Fitting a minibinder to a Chloroflexota aldolase

A proline, its rigid ring set next to a glycine in a loop, marked the site on this target, a putative 4-hydroxy-4-methyl-2-oxoglutarate aldolase from Chloroflexota. The binder was a helical miniprotein of 64 residues, and a script applied one mutation at each step to the running best. All structures here were predicted, and every outcome was computed from them rather than measured.

Target sequence: MREYPEWLSATLASDASEGKGVLPNYILPLLPGSRVVGPAYVALMSQDDNLAIRKVLEAPPEPGTVLVVAGGHASRTATVGDLLALEMQNAGLAGLITDGLVRDSREIRALEVFRVWCRGVTPTASRKDGPAVVGGRITFEETVVRDGDLVIADDDGVVIWPQEQIEILLTRAEARLQQDNERLARLRAQQR

Starting binder: METEKERETRRFAESFNKMFAGYLRDIIRTAPKSGDLERDMQDLKEDLGREAKSVRDHIEKQRQ

Co-folded model of the target and the binder:
């Protein structure tokens, strides 16, 4: 699996990038307490259509990859249900990040590995007609996500680091963590 | 009267136009100013290839 440190949070990732790469704040974990850190593989779906996810599964990326899917901001139907989520887990995907909706949330939360960030839930299934684009790059408002970019996702949201900047941003995040830990120690030593 | 296949193609074309227009708007808004032009043009070529593949897939589905 990938070797990212357990201390790396979306908050530290955002601090390191000075707020760049933060996905829209309505993209939240379906299961509170979820965390994923891994390389992105991207797809673009049509409104109310999930063909893109089927196309990904026909030739899945390496295990541990996080699928990042745009195009669902205005969708009113679910792009993922429990069966498709299980297929994604069986393909080795670590998680799904999407601006779309999901269904079967109880069953998806019960999966042991695969975690979902989404805009919300709805019971109605999407079409599977396309068009669908897999790979390359996608956009969430101001943030571009490319294949191989680093996804850092937890309860506070999703941060994307450009692949070419991972090492420098990791160094910055570690330095910030050290500063935060020193300040926290001083604050805890003060009786409140 | 529109057949089912004609209706499917019309819906696909409408969705494609919306997806493509959004894609172009996003590229224009987010394109790097200092950009490496060769990289930017290669990315665009690959993106257009991926868009064209979705059309090819639809045509093949319609022929089945």
């Amino acid at each position: 699996m990938r070797e990212y440190p357990e201390w790396l949070s979306a908050t530290l990732a955002s601090d390191a990038s000075e707020g760049k790469g933060v996905l829209p704040n309505y993209i939240l974990p379906l299961l509170p307490g979820s965390r994923v850190v891994g390389p992105a593989y991207v797809a673009l779906m049509s409104q109310d259509d999930n063909l893109a996810i089927r196309k990904v599964l026909e030739a899945p990326p390496e295990p541990g990859t996080v699928l990042v899917v745009a195009g669902g901001h205005a969708s009113r139907t679910a792009t993922v249900g429990d069966l498709l989520a299980l297929e994604m887990q069986n393909a080795g995907l670590a998680g799904l990040i999407t601006d779309g909706l999901v269904r079967d949330s109880r069953e998806i939360r019960a999966l042991e590995v695969f975690r979902v960030w989404c805009r919300g839930v709805t019971p109605t299934a999407s079409r599977k007609d396309g068009p669908a684009v897999v790979g390359g790059r996608i956009t969430f408002e101001e943030t571009v996500v490319r294949d191989g970019d680093l996804v850092i996702a937890d309860d506070d949201g999703v941060v994307i680091w450009p692949q070419e900047q991972i090492e420098i941003l990791l160094t910055r995040a570690e330095a910030r963590l050290q500063q935060d830990n020193e300040r926290l120690a001083r604050l805890r030593a003060q009786q409140r | 009267m529109e057949t089912e296949k004609e209706r499917e193609t019309r819906r696909f074309a409408e969705s494609f136009n919306k997806m493509f227009a959004g894609y172009l708007r996003d590229i224009i808004r987010t394109a790097p100013k200092s950009g490496d032009l060769e990289r930017d043009m290669q990315d665009l070529k690959e993106d257009l290839g991926r868009e064209a593949k979705s059309v090819r897939d639809h045509i093949e589905k319609q022929r089945q």

In the starting model, F12, S15, F16 and M19 on the binder's first helix gathered around that proline, the target's P131. On the second helix, D43 and D47 formed salt bridges with the target's R146 and R137, respectively.

Step 1 was M to L at position 19. With leucine in place, the binder was predicted to underperform the running best. Methionine had lain against the target's L44, M45, S46 and P131, whereas the variant could not be placed reliably on the target. Leucine is similarly greasy but shorter and forked, so reach or shape may have mattered.

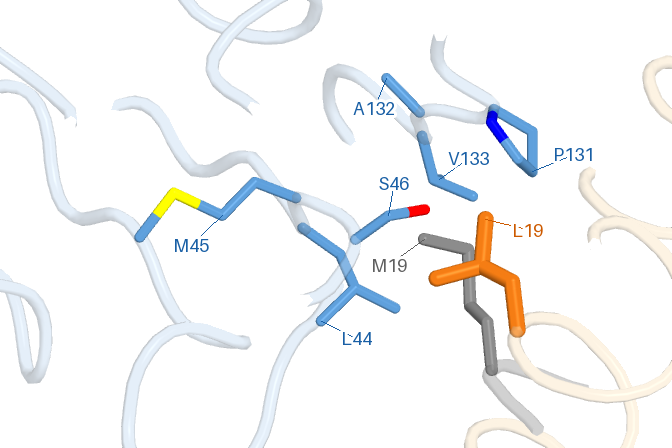
M to L at binder position 19, with the old side chain in gray, the new one in orange, and target residues including L44, M45, S46 and P131 in blue. Only one of the repeated predictions is pictured each time, with dashes for its possible hydrogen bonds; the text goes by what most predictions agree on, which may be fewer bonds.

Step 2, M to I at position 19, likely made for a looser binder than the running best. Again no trustworthy bound arrangement emerged. Isoleucine branches right beside the backbone, and perhaps could not follow methionine's flexible path between the target's strand and loop. M19 stayed.

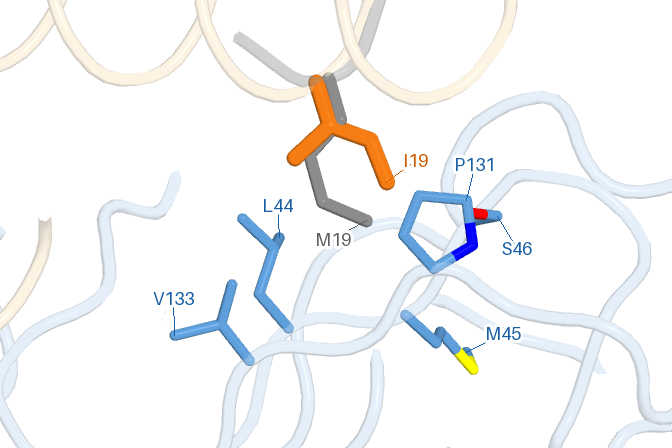
M to I at binder position 19, beside the target's L44, M45, S46 and P131.

Step 3 was D to N at position 47, on the second helix. What it did in the model was boost binding. Aspartate's salt bridge to the target's R137 gave way to asparagine resting on V133 and hydrogen bonding to the backbone of V134 and G135. The binder shifted, bringing its M19 and F20 onto V133, while its R11 lost a salt bridge to D129. An amide can both donate and accept hydrogen bonds, which plausibly suited this exposed backbone. N47 was carried forward.

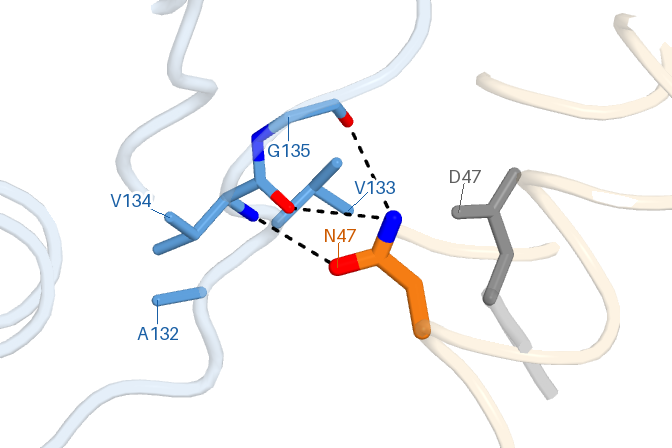
D to N at binder position 47, near the target's V133, V134 and G135, with the old binder overlaid on the new pose.

Step 4 was Y to M at position 23, on the first helix. The likely effect was that binding got neither stronger nor weaker. Tyrosine had touched the target's V133 and R137 and hydrogen bonded to the R137 backbone. Methionine kept V133 and exchanged R137 for L44, so new nonpolar contact may have offset lost hydrogen bonding. Y23 was retained.

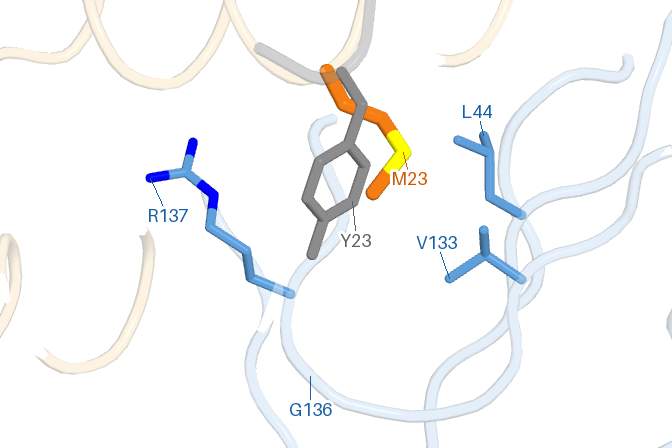
Y to M at binder position 23, with the target's L44, V133 and R137.

Step 5 was R to Y at position 39, on the second helix. Predicted binding afterward: reduced, tentatively. Arginine had leaned on the target's R146, despite their shared positive charge, and hydrogen bonded to the backbone of D147. Tyrosine kept only the R146 contact, and the binder's M19 lost some packing. Relieving the repulsion apparently did not repay those losses, and R39 stayed.

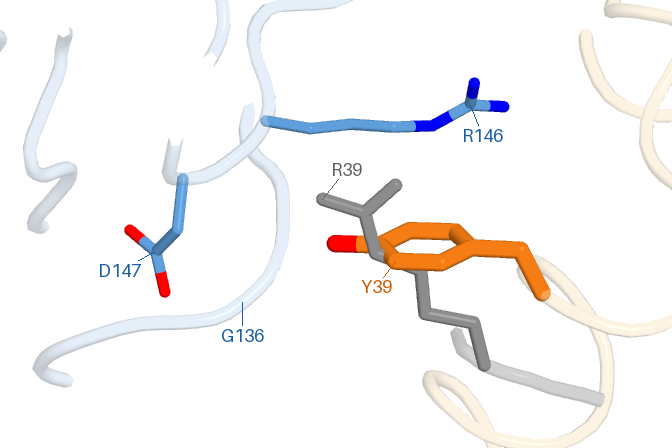
R to Y at binder position 39, next to the target's R146 and D147.

Step 6 was N to W at position 47. This variant was expected to bind far more weakly than the running best. Asparagine's hydrogen bonds to the target's V134 and G135 were replaced by no dependable pose at all. The large indole ring probably could not fit where a small amide had approached the backbone, and it was dropped.

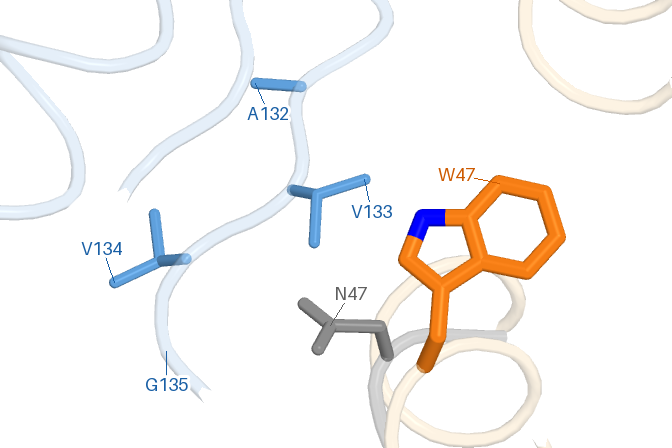
N to W at binder position 47, alongside the target's V133, V134 and G135.

Step 7 was R to P at position 29, on the first helix. With proline in place, the binder fell far short of the running best in the prediction. Arginine had hydrogen bonded to the backbone of the target's E141, while the variant's placement was uncertain. Proline cannot supply that bond and also lacks the backbone NH a helix relies on, so either could have contributed. R29 remained.

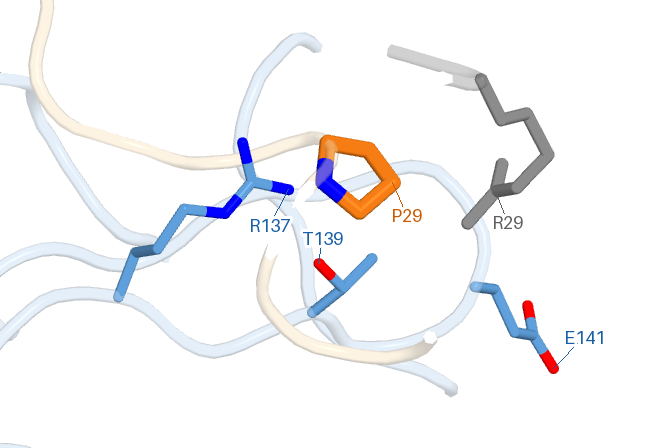
R to P at binder position 29, with the variant overlaid on the earlier pose near the target's R137, T139 and E141.

Step 8, N to L at position 47, likely made the binder much looser than the running best. Leucine found no lasting contact where asparagine had held the target's backbone, and the binder's M19 and F20 left V133. New salt bridges elsewhere did not rescue it. Since leucine is close to asparagine in size, the missing polar amide seemed a better explanation than bulk alone. N47 was kept.

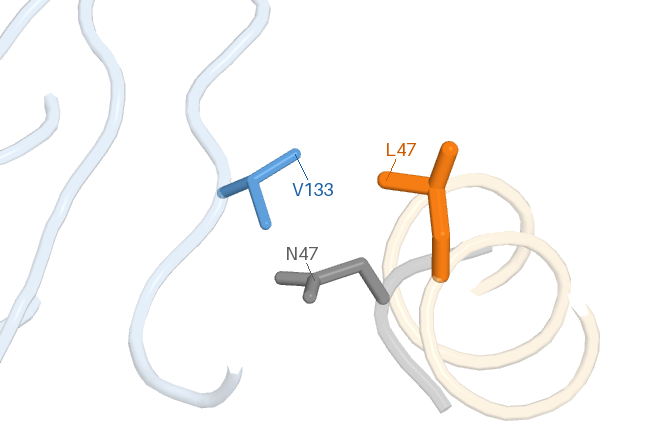
N to L at binder position 47, by the target's V133, with the old binder superimposed on the new pose.

Step 9 was D to E at position 26, on the first helix. What it did, basically, was reduce predicted binding. Aspartate had only grazed the target's R137 and T139. Glutamate settled against T139, but the binder shifted, and its M19 and F20 came off V133. The longer side chain may have gained local contact at the expense of the overall fit, and D26 stayed.

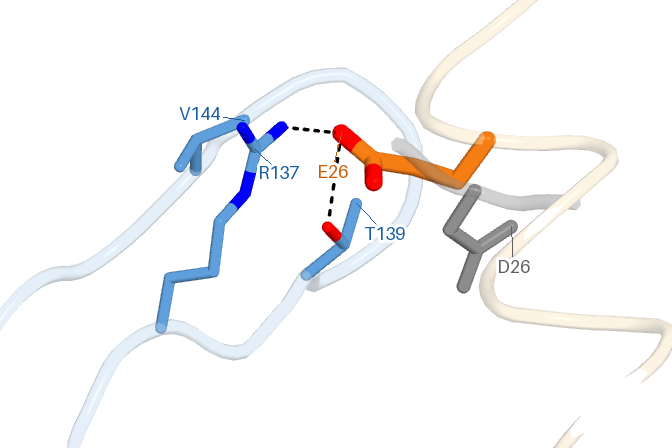
D to E at binder position 26, among the target's R137, T139 and V144.

Step 10 was P to V at position 32, late in the first helix. The likely effect was that binding got stronger. Proline had just brushed the target's R137 and R146, and valine made no consistent contact, so direct packing did not explain the gain. Elsewhere, binder D26 met target T139, binder D43 met target R137, and binder R39 paired with target E164, although M19 and F20 left the target's V133 here too. Removing proline may have let the helix end settle differently. V32 joined N47 in the running best.

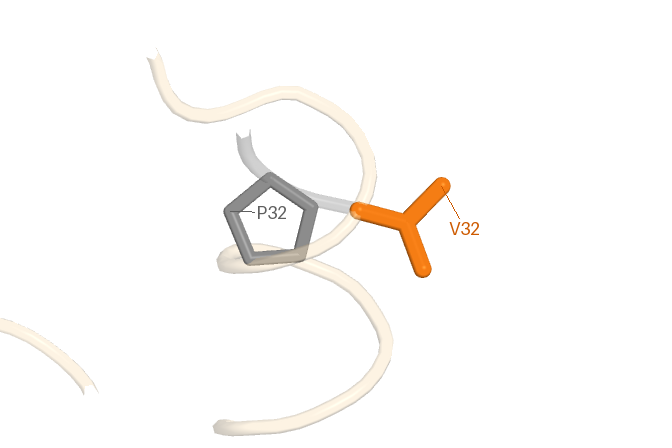
P to V at binder position 32, with the old binder overlaid on the new pose and no target residue near enough to draw.

Step 11 was S to R at position 54, on the second helix. Modelled binding afterward: sharply reduced, tentatively. Serine had hydrogen bonded to the backbone of the target's A132. Arginine instead reached L51 and the backbone of D129, and the binder moved, pulling its F12 and S15 off P131. The long side chain probably crowded the loop, and it was discarded.

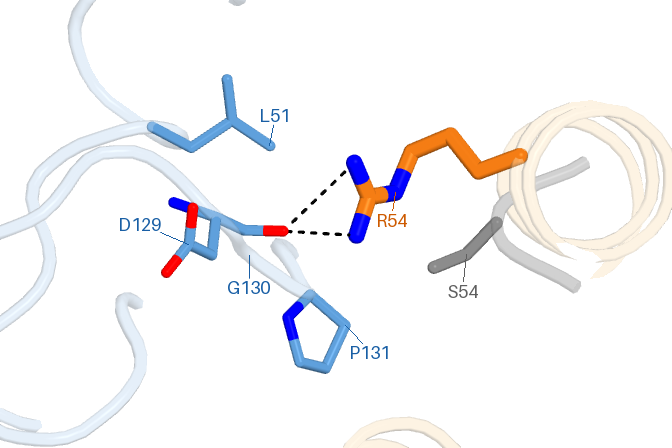
S to R at binder position 54, near the target's L51, D129 and P131, with the old binder superimposed on the new pose.

Step 12 was E to F at position 51, also on the second helix. This variant was expected to bind far more tightly than the running best. Glutamate had hardly reached the target's V133, whereas phenylalanine packed against it. Binder Y23 also gained contact with target L44, and binder N47 hydrogen bonded to the backbone of target R137. An aromatic ring presumably covered this nonpolar patch better than a carboxylate, which is costly to take out of water. F51 was carried forward.

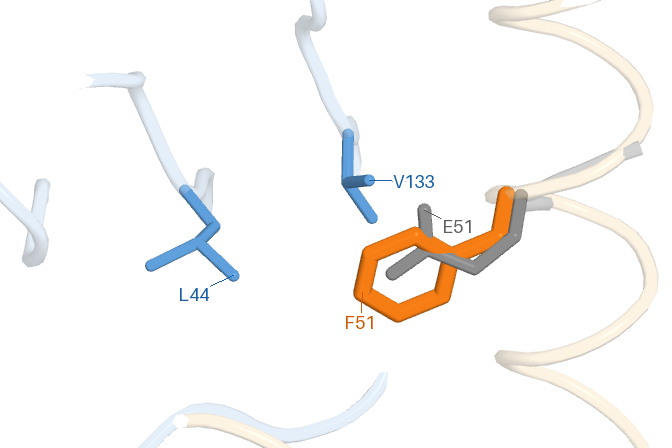
E to F at binder position 51, with the target's L44 and V133.

Step 13 was F to D at position 12, on the first helix. With aspartate in place, the binder was computed to underperform the running best. Phenylalanine had covered the target's G130 and P131, but aspartate held no steady contact. A short, charged group seemed a poor substitute for a broad ring against glycine and proline, and F12 stayed.

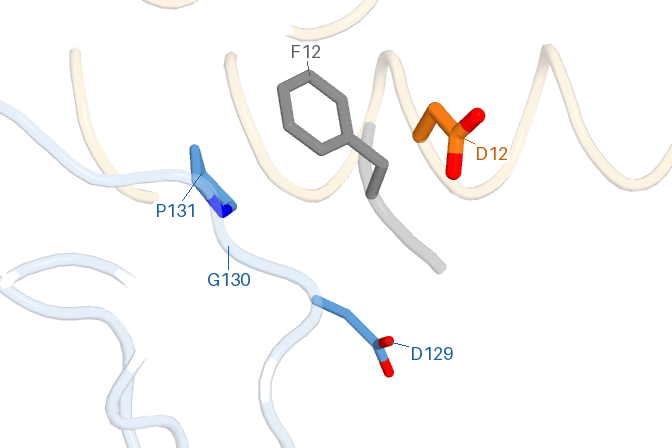
F to D at binder position 12, beside the target's D129, G130 and P131.

Step 14, S to F at position 54, likely made for a far looser binder than the running best. Serine's hydrogen bond to the target's A132 was traded for packing on L51, G130 and P131. Meanwhile the binder's F12 lost that loop, and its D57 lost a salt bridge to the target's K55. As with arginine, a large residue here appeared to displace useful neighbors. S54 remained.

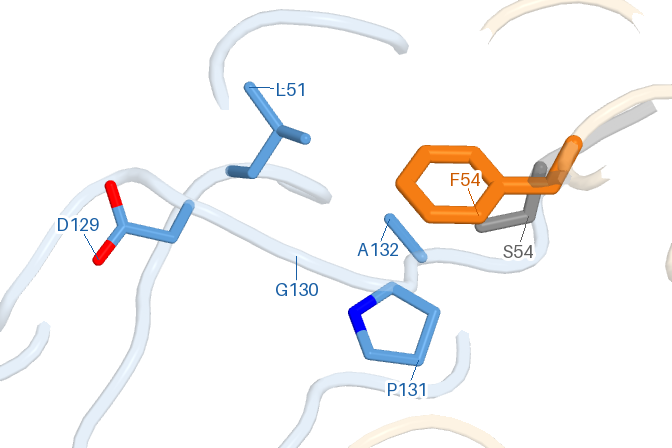
S to F at binder position 54, among the target's L51, G130, P131 and A132.

Step 15 was M to A at position 19. What it did in the model was reduce binding. Of methionine's partners on the target, alanine lost L44 and M45 and only skimmed S46 and P131. Together with leucine and isoleucine, this suggested that the spot called for a long, unbranched side chain. M19 was retained.

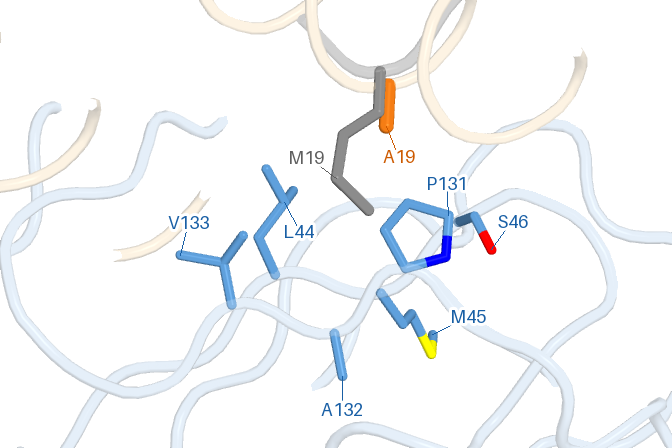
M to A at binder position 19, near the target's L44, M45, S46 and P131.

Step 16 was H to Y at position 58, on the second helix. The likely effect was that binding stayed about the same. Histidine had no persistent partner and tyrosine only brushed the target's D129, consistent with a position on the rim of the interface. The mutation was not kept.

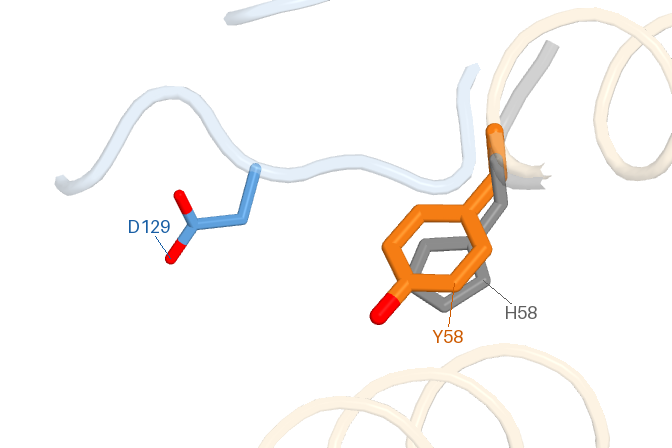
H to Y at binder position 58, next to the target's D129.

The best design overall came from step 12, combining D to N at position 47, P to V at position 32 and E to F at position 51. It was predicted to bind far better than the start, with a confidently modelled interface.

Final binder: METEKERETRRFAESFNKMFAGYLRDIIRTAVKSGDLERDMQDLKENLGRFAKSVRDHIEKQRQ

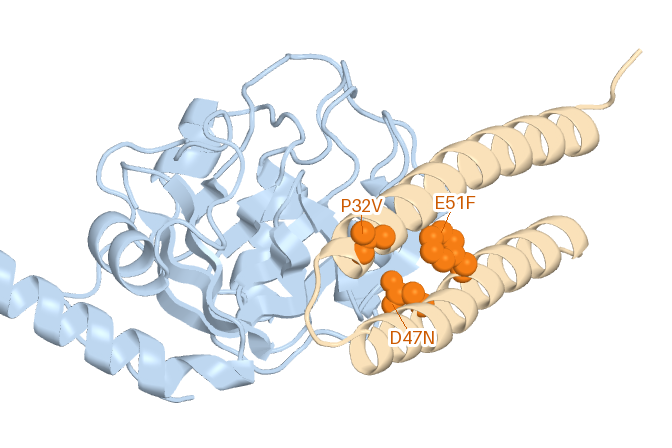
The whole final complex, with the target in pale blue, the binder in pale orange and side chains that differ from the start as orange spheres.

For this target, the predictions favored nonpolar cover over P131, L44 and V133, supplied by aromatic rings at binder positions 12 and 51 and a flexible methionine at 19, with tyrosine or methionine tolerated at 23. Along the target's exposed backbone they preferred small hydrogen-bonding side chains, asparagine at 47 and serine at 54. Charged partners completed the modelled interface: binder D40 and D43 faced target R137 and R146, while binder R29, R39 and D57 paired with target E142, E164 and K55, respectively.

The predictions argued against proline at binder positions 29 and 32, bulk at 54, hydrophobic replacements at 47, branched or tiny residues at 19, and acidic residues at 12 and 51. They also preferred aspartate to glutamate at 26 and arginine to tyrosine at 39.